# Antibody replacements against UPF0213 protein SSA_0709

The target is SSA_0709, a small bacterial protein of the UPF0213 family.

Target sequence: MENKAYMYVLECGDGSLYTGYTTDVQARLKKHQAGKGAKYTRARLPVTLLYQEEHPSKPAAMSAEALFKKKTRQAKLAYIKERTQNA

The binder is an antibody Fv with a heavy chain (HC) and a light chain (LC).

Starting sequences: VH: QVQLQQSGPRLVRPSQTLSLTCAISGDSESADMAPWSWIRQSPSRGLEWLGRTRFYGSWENKYAVSVESRITVNPDTSRNQFTLQLNSVTPEDTALYYCARLLIADDDLSEDGYWGQGTLVTVSS VL: QSALTQPASVSGSPGQSITISCTGTSSDVRGFDTVHWYQQHPDKAPKVLLYEVSKRASGVSSRFSGSKSGNTASLTISGLQAEDQADYHCQSFIRGLGFVFGGGTKLTVL

Predicted complex (target, then binder):
């Protein structure tokens, strides 16, 4: 049985990026938009989904999240641009 | 390093359109992806953020509620610049105008902001 | 009137510590985790000193520190120097308003 998970990126109201992982991006996004997702995003509402990518497992999505968070803001935006334009 | 150079007229008559240009130089890769803002400063109102533009597949703009009916911010990526247009100005729009890339902090990573030199615009007949 | 209130002026002598306040005029501070502090010398653009309440921007002296309590954020400058004489602005993101700056505080070093 597949336990697919996602790394996802939100743009917050102040333009900052929030990176997370989840098994259900739309459910998680609704929680963030309701102010029940995280302290970081609650302070910076409204939020929109900027990017998501699928991974074959929860540990894989968590690893992708950790690596993405180490990128500079410029590198994060370039990463998203490349994958959005090519997808 | 990113540098911002502003240009545009310093005197505008009431009811006309205020237009300013901000030219971006330095690291061109960050210039395409960064959100670029216009801010103004006056003795009576202090610093006021007016709006921004950015590019993620398509251009998306956001404006302060106080000016949203009168403002347009237009990017020009081919010239690596962006413009401010503020319609129907009154003397209350007299201010020192800045273009800027404001500091944005993602997960503790941040870059210093970059600001233009400022353009004092007087709205008077 | 700004949604963020600062004192119009503050003064201190070289070597002293001073604090500049920034108070939200509405309800509980959700946005005050996003408070930034700017320093502005005459005829210059504002420069970020602190971001997200207490984090120092690159190259900023440890003499500058920040905190918050309730709806009030504070910038503290220890060991005042003549070069600290400037205008200081707080800024936050507030849902529904966007980016909001305080009215500014003129610091005089006597």
């Amino acid at each position: 049985m597949e336990n697919k998970a996602y790394m996802y990126v939100l743009e917050c109201g102040d333009g900052s990026l929030y990176t997370g992982y989840t098994t259900d991006v739309q459910a998680r996004l609704k929680k963030h938009q309701a102010g029940k997702g995280a302290k970081y995003t609650r302070a910076r509402l409204p939020v929109t989904l900027l990017y998501q990518e699928e991974h074959p497992s929860k540990p894989a999505a968590m690893s992708a999240e950790a690596l993405f968070k180490k990128k500079t803001r410029q590198a994060k935006l370039a990463y998203i641009k490349e994958r959005t334009q090519n997808a | 390093q990113v540098q911002l150079q502003q240009s545009g007229p310093r005197l505008v008559r009431p009811s006309q359109t205020l237009s300013l240009t901000c030219a971006i130089s330095g690291d061109s890769e960050s210039a395409d992806m960064a959100p670029w803002s216009w801010i103004r400063q006056s003795p009576s109102r202090g610093l006021e953020w007016l709006g921004r533009t950015r590019f993620y597949g398509s251009w998306e703009n956001k404006y302060a509620v106080s000016v949203e009916s009168r403002i347009t911010v237009n990017p020009d990526t081919s010239r690596n610049q962006f413009t401010l247009q503020l319609n129907s100005v009154t003397p209350e729009d007299t201010a020192l105008y800045y273009c800027a890339r404001l500091l944005i902090a993602d997960d503790d990573l941040s870059e210093d902001g970059y600001w233009g030199q400022g353009t004092l615009v007087t709205v008077s007949s | 009137q700004s949604a963020l209130t600062q004192p119009a002026s503050v003064s201190g002598s070289p070597g002293q510590s001073i604090t500049i306040s920034c108070t939200g005029t509405s309800s509980d501070v959700r946005g005050f985790d996003t408070v930034h502090w700017y320093q502005q010398h005459p005829d210059k653009a504002p420069k970020v000193l602190l971001y997200e309440v207490s984090k120092r921007a690159s190259g900023v002296s440890s003499r500058f520190s920040g905190s918050k309590s309730g709806n009030t954020a504070s910038l503290t400058i220890s060991g005042l120097q003549a070069e600290d004489q400037a205008d200081y602005h707080c800024q936050s993101f507030i849902r529904g308003l966007g980016f909001v700056f305080g009215g500014g505080t003129k610091l005089t070093v006597l």

The site spans the target's strand and loop residues from Glu11 to Thr19, the region from Tyr40 to Leu50, and a largely helical, basic stretch from Lys69 to Leu77. Below, antibody residues carry HC or LC, and unprefixed residues belong to the target. Numbering is sequential along each chain.

All structures and outcomes here are computed, and none has experimental confirmation. Each mutant is made from and compared with the parent sequence, meaning the best design so far.

## HC D107N

How does HC D107N compare with the parent sequence in affinity?

Prediction: It matches the parent closely. HC Asp107 rests against Lys69, whereas the neutral asparagine only grazes Lys69 and Lys76. The hydrogen bond from HC Asp27 to Gln74 and the salt bridge from LC Asp33 to Lys39 also disappear. The charge seems dispensable here, and the parent stays.

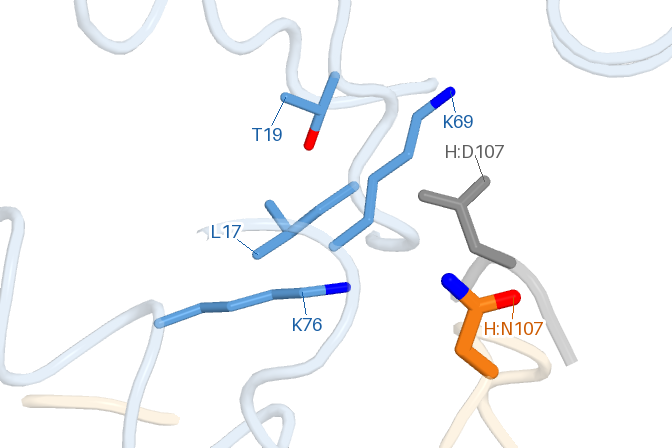
HC D107N near Leu17, Thr19, Lys69 and Lys76, with the old side chain gray, the new one orange and target residues blue. Here and below, any dashes link polar atoms that lie close in one sampled model; the discussion ignores those that don't recur across predictions.

## LC T34N

Is LC T34N a help, a hindrance, or neither for binding?

Prediction: Neither, really. LC Thr34 lies against Arg44, which the more polar asparagine hardly reaches. Among other shifts, LC Arg95 gains a hydrogen bond to the Arg42 backbone and LC Asp33 loses its salt bridge, so the changes may balance.

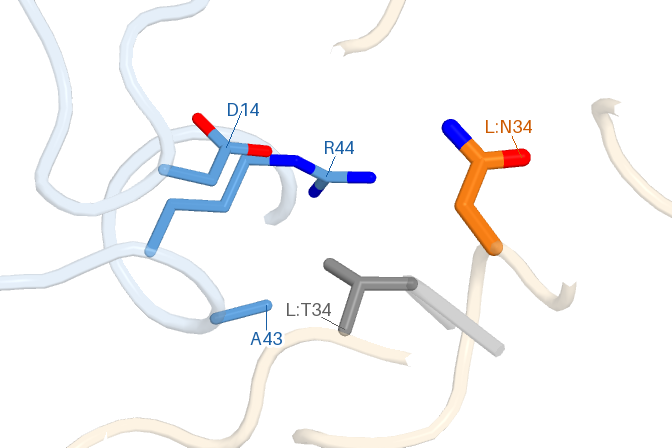
LC T34N beside Asp14, Ala43 and Arg44.

## LC D33Y

If we make LC D33Y, do we lose affinity?

Prediction: No, affinity is kept. The salt bridge to Lys39 gives way to a tyrosine that hydrogen-bonds to Asp14 and leans on Ala43 and Arg44, while LC Thr34 loses its contact with Arg44. The trade appears even and is not carried forward.

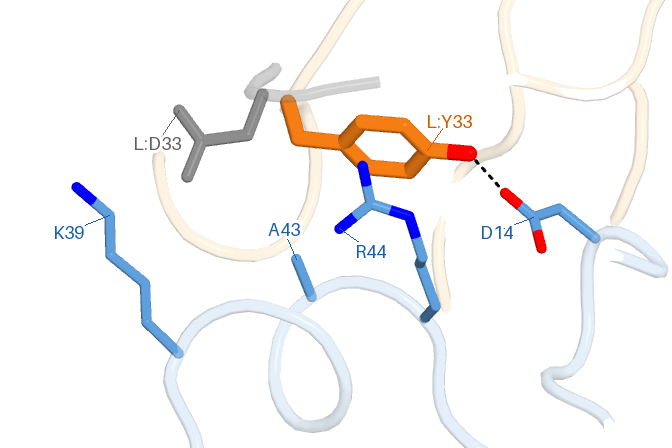
LC D33Y among Asp14, Lys39, Ala43 and Arg44.

## HC D107E

How does HC D107E alter the way the binder recognises the target?

Prediction: Recognition is essentially unchanged. The longer acid turns a simple contact with Lys69 into a salt bridge and reaches Tyr18 and Tyr40. Lost links to Gln74 and Lys39 elsewhere may offset this, and the parent stays.

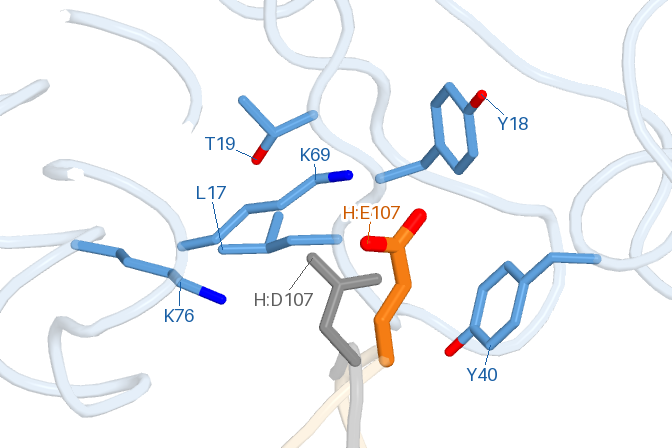
HC D107E with Tyr18, Tyr40, Lys69 and their neighbours.

## HC D107K + LC F93R

How does the affinity of HC D107K + LC F93R compare with the parent's?

Prediction: It falls far short. In the parent, HC Asp107 touches Lys69, and LC Phe93 sits against Gly13, Asp14 and Arg44. The mutant cannot be placed reliably, so its contacts are unknown. Positive charges near basic target residues may be unwelcome, but neither replacement can be singled out.

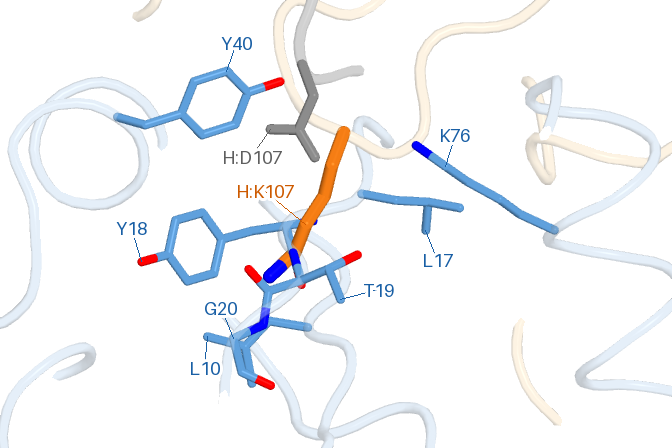
HC D107K laid onto the earlier design's pose, near Leu17, Tyr18, Tyr40 and Lys76.

## HC D106Y + LC F93K

What is the verdict on HC D106Y + LC F93K for binding?

Prediction: A severe hindrance. HC Asp106 normally pairs with Arg73 and hydrogen-bonds to the Leu17 backbone. This mutant removes both that acid and the LC Phe93 ring, and no trustworthy bound arrangement emerges. Either loss could be responsible.

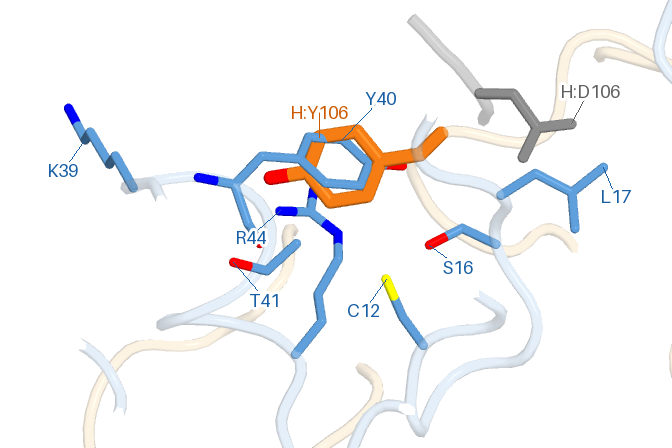
HC D106Y laid onto the earlier design's pose, near Ser16, Leu17, Tyr40 and Arg44.

## LC F93N

Does LC F93N cost us affinity?

Prediction: Yes, affinity falls sharply. With a small amide in place of the ring that covers Gly13, Asp14 and Arg44, the antibody has no dependable placement. This replacement stands alone, so it suggests that the ring's broad surface anchors the interface.

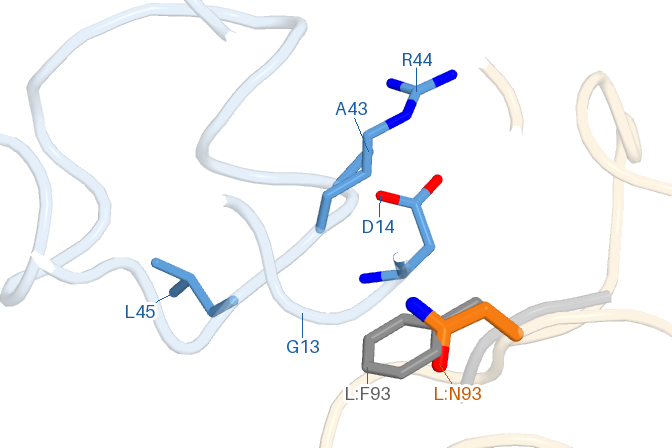
LC F93N with Gly13, Asp14, Ala43, Arg44 and Leu45.

## HC E29V

What does HC E29V do to recognition of the target?

Prediction: Recognition improves greatly. Neither glutamate nor valine holds a lasting target contact here, so direct contacts do not explain it. The antibody shifts: HC Asp32 meets Leu77, HC Met33 meets Glu11, and HC Tyr56 hydrogen-bonds to the Leu77 backbone, while some contacts with Gln74, Leu17 and Arg44 lapse. Valine may settle its loop, CDR-H1, differently. This mutant becomes the parent sequence.

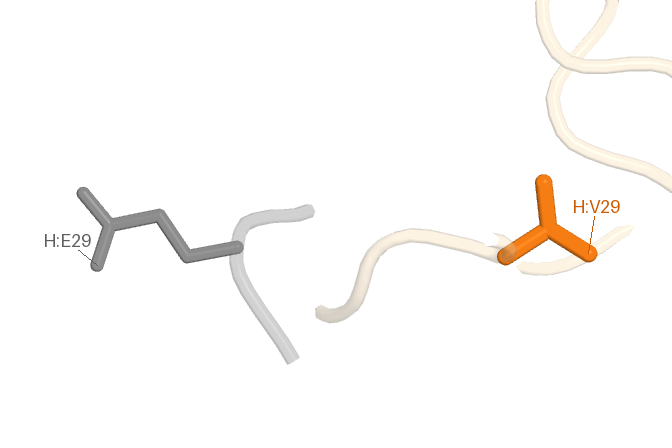
HC E29V, with the earlier binder laid onto the mutant's pose and no target residue close enough to draw.

## HC M33I + HC D106W

How does HC M33I + HC D106W compare with the parent in affinity?

Prediction: It falls short. HC Ile33 keeps methionine's contacts with Glu11 and Leu77 and adds Leu17 and Arg73. HC Trp106 lies against Ser16 and Tyr40 but gives up aspartate's salt bridge to Arg73, and HC Tyr56 leaves Leu77. The missing charge pair is a plausible cause, though the two replacements are not tested separately.

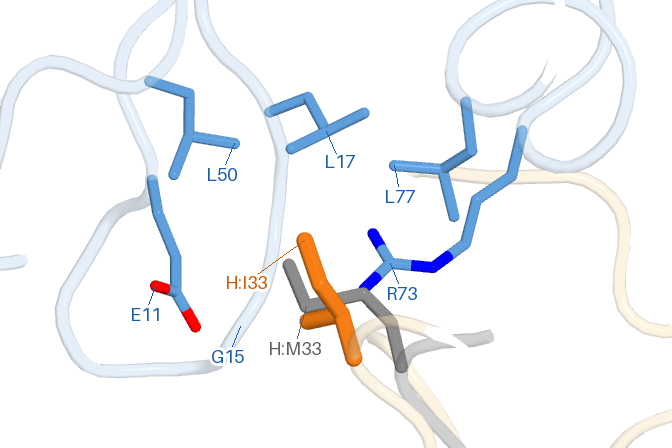
HC M33I among Glu11, Leu17, Leu50, Arg73 and Leu77.

## HC I104H

Does HC I104H help binding, hinder it, or neither?

Prediction: It hinders binding. HC Ile104 fits against Gly15, Ser16 and Arg73, whereas histidine only brushes Asp14. A flat, polar ring seems unable to fill the space that the branched hydrocarbon occupies.

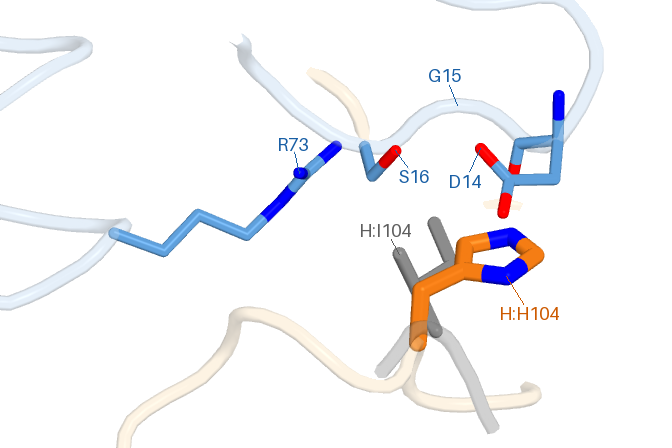
HC I104H beside Asp14, Gly15, Ser16 and Arg73.

## HC Y56K

If we make HC Y56K, is affinity lost?

Prediction: Yes, affinity falls. HC Tyr56 covers Leu50 and Leu77 and hydrogen-bonds to the Leu77 backbone. Lysine instead forms a salt bridge with Glu11, and HC Asp32 loses hold of Leu77 and Lys81. In this parent, the new charge pair apparently does not repay those losses.

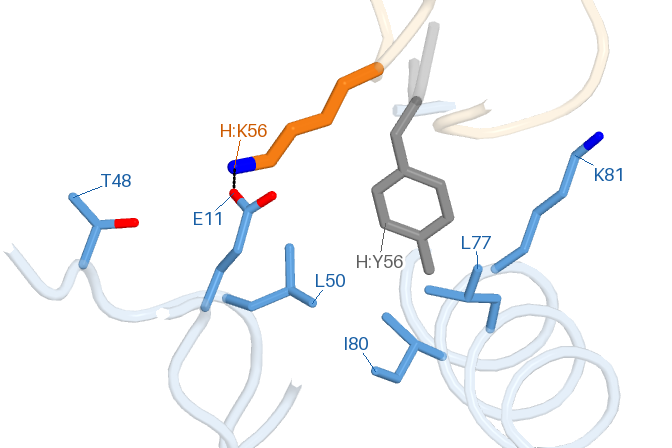
HC Y56K near Glu11, Leu50, Leu77 and Lys81.

## HC Y56V

How does HC Y56V change recognition?

Prediction: Recognition becomes far worse. Tyrosine's contacts with Leu50 and Leu77 vanish, as do those of HC Asp32 with Leu77 and Lys81, and valine finds no steady partner. Since lysine costs less, reach seems to matter more here than hydrophobicity alone.

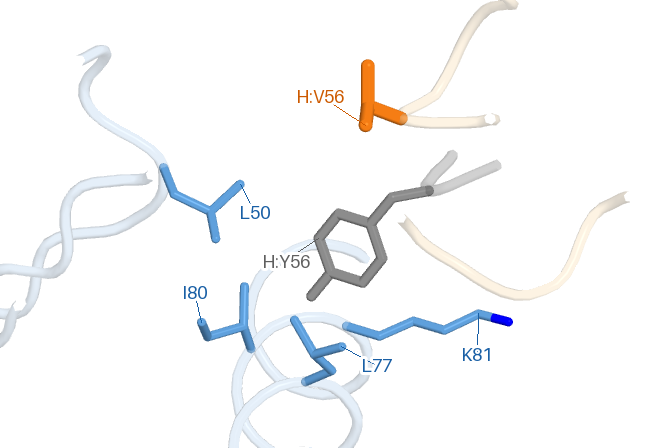
HC Y56V with Leu50, Leu77, Ile80 and Lys81.

## HC A105V

Where does HC A105V stand against the parent in affinity?

Prediction: It outperforms the parent. Alanine only skims Ser16 and Tyr40, while valine's backbone hydrogen-bonds to Tyr40. Nearby, HC Asp106 settles against Leu17, and HC Asp107 touches Tyr18 and pairs backbone to backbone with Leu17, although some LC links to Arg42 and Arg44 go. Valine branches close to the main chain and may favor an extended shape that suits the target's strand. This mutant becomes the parent sequence.

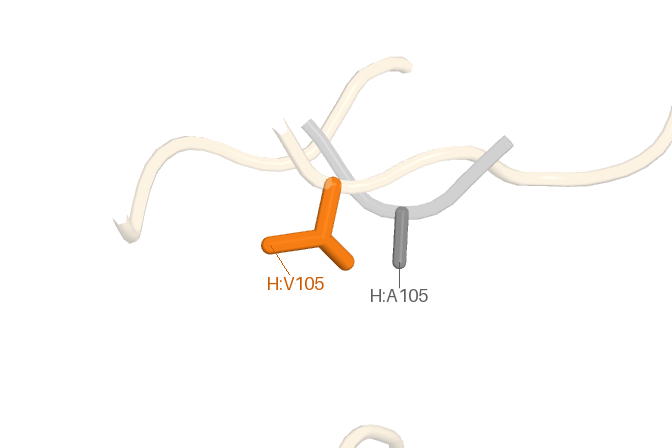
HC A105V, with no target residue near enough to be drawn.

## HC I104L + LC R95K

Is HC I104L + LC R95K a help, a hindrance, or neither?

Prediction: A large hindrance to binding. LC Lys95 keeps arginine's contact with Leu45. HC Leu104 loses isoleucine's close fit against Ser16 and Arg73, merely grazing Asp14, Gly15 and Arg73. This hints at a shape requirement at HC 104, though a cost from the LC replacement cannot be excluded.

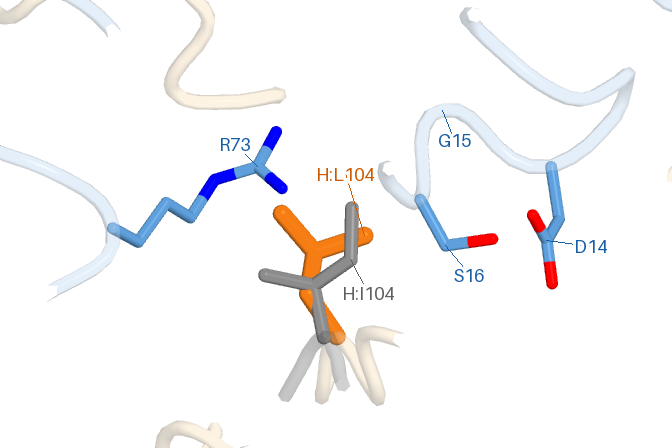
HC I104L beside Asp14, Gly15, Ser16 and Arg73.

## HC P35Q + HC Y56K

Do we lose affinity with HC P35Q + HC Y56K?

Prediction: No, we gain it. Where proline has no lasting contact, HC Gln35 hydrogen-bonds to the Asp14 backbone. HC Lys56 trades tyrosine's contact with Leu50 for a salt bridge to Glu11. The framework's HC Lys62 also bonds to the Gly13 backbone, and HC Glu60 no longer sits near the like-charged Glu11.

HC Y56K alone is unfavorable in an earlier parent, so context appears to matter. Glutamine may supply that context, but it is never tried alone, and HC Val105 is now present too. Both replacements enter the parent sequence.

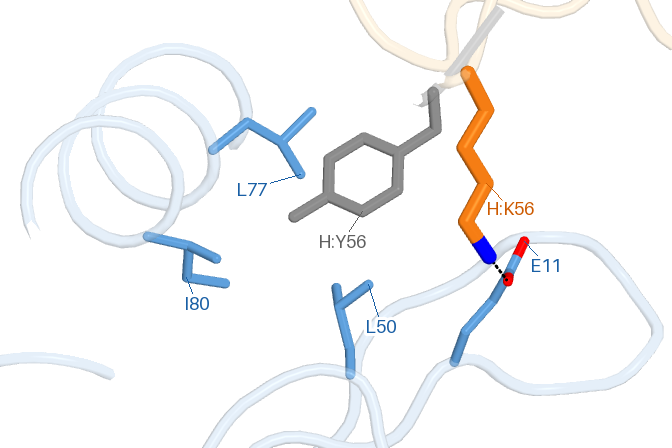
HC Y56K near Glu11, Leu50, Leu77 and Ile80.

## LC F93Y

How does LC F93Y affect recognition?

Prediction: Recognition is about the same. Tyrosine preserves the ring's contacts with Gly13, Asp14 and Arg44 and adds a hydrogen bond to the Leu45 backbone. The ring seems to be what counts, and the parent keeps phenylalanine.

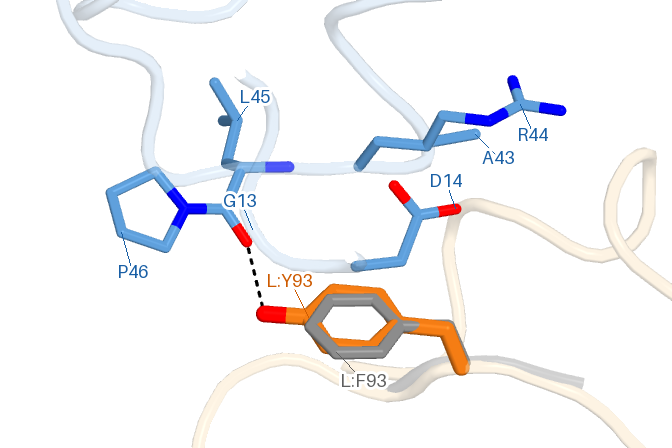
LC F93Y among Gly13, Asp14, Arg44 and Leu45.

## LC T34P

How does LC T34P compare with the parent sequence in affinity?

Prediction: It is a close match. Proline rests against Arg44 as threonine does, suggesting that the hydroxyl is unnecessary. The replacement is not carried forward.

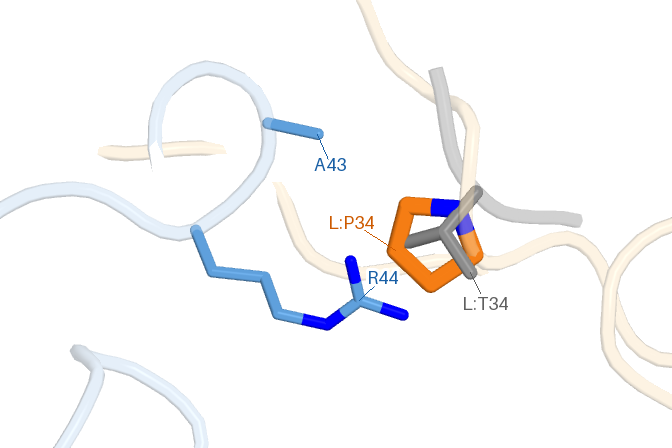
LC T34P beside Ala43 and Arg44.

## HC E29V + HC P35Q + HC Y56K + HC A105V

The best design overall carries these replacements and an unchanged LC. It is predicted to bind far better than the start, with a confidently modelled interface.

Final sequences: VH: QVQLQQSGPRLVRPSQTLSLTCAISGDSVSADMAQWSWIRQSPSRGLEWLGRTRFKGSWENKYAVSVESRITVNPDTSRNQFTLQLNSVTPEDTALYYCARLLIVDDDLSEDGYWGQGTLVTVSS VL: QSALTQPASVSGSPGQSITISCTGTSSDVRGFDTVHWYQQHPDKAPKVLLYEVSKRASGVSSRFSGSKSGNTASLTISGLQAEDQADYHCQSFIRGLGFVFGGGTKLTVL

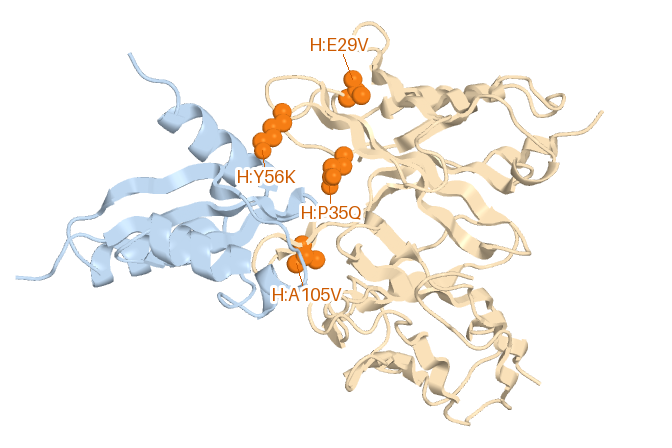
The whole final complex, with the target pale blue, the binder pale orange and side chains that differ from the start as orange spheres.

What does this target want from a binder?

The predictions favor a CDR-H3 loop lying closely along Gly15 to Thr19. That means isoleucine at HC 104 against Gly15, Ser16 and Arg73, valine at HC 105, and probably aspartate at HC 106 to pair with Arg73. They also favor an aromatic ring at LC 93, either phenylalanine or tyrosine, over Gly13, Asp14 and Arg44.

Valine is strongly preferred to glutamate at HC 29, despite making no steady contact. Glutamine at HC 35 and lysine at HC 56 are favored together, engaging the Asp14 backbone and Glu11. LC 33, LC 34 and conservative changes at HC 107 appear to offer latitude but no gain in the parents tested.

The predictions argue against removing the LC 93 ring, disturbing the fit of HC Ile104, shortening HC 56 to valine, or adding HC Lys56 without its accompanying replacements. Bulky aromatics at HC 106 and lysine at HC 107 also look risky, though they appear only in double mutants. An extra hydrogen bond or salt bridge does not by itself promise stronger predicted binding, so weigh it against the contacts it displaces.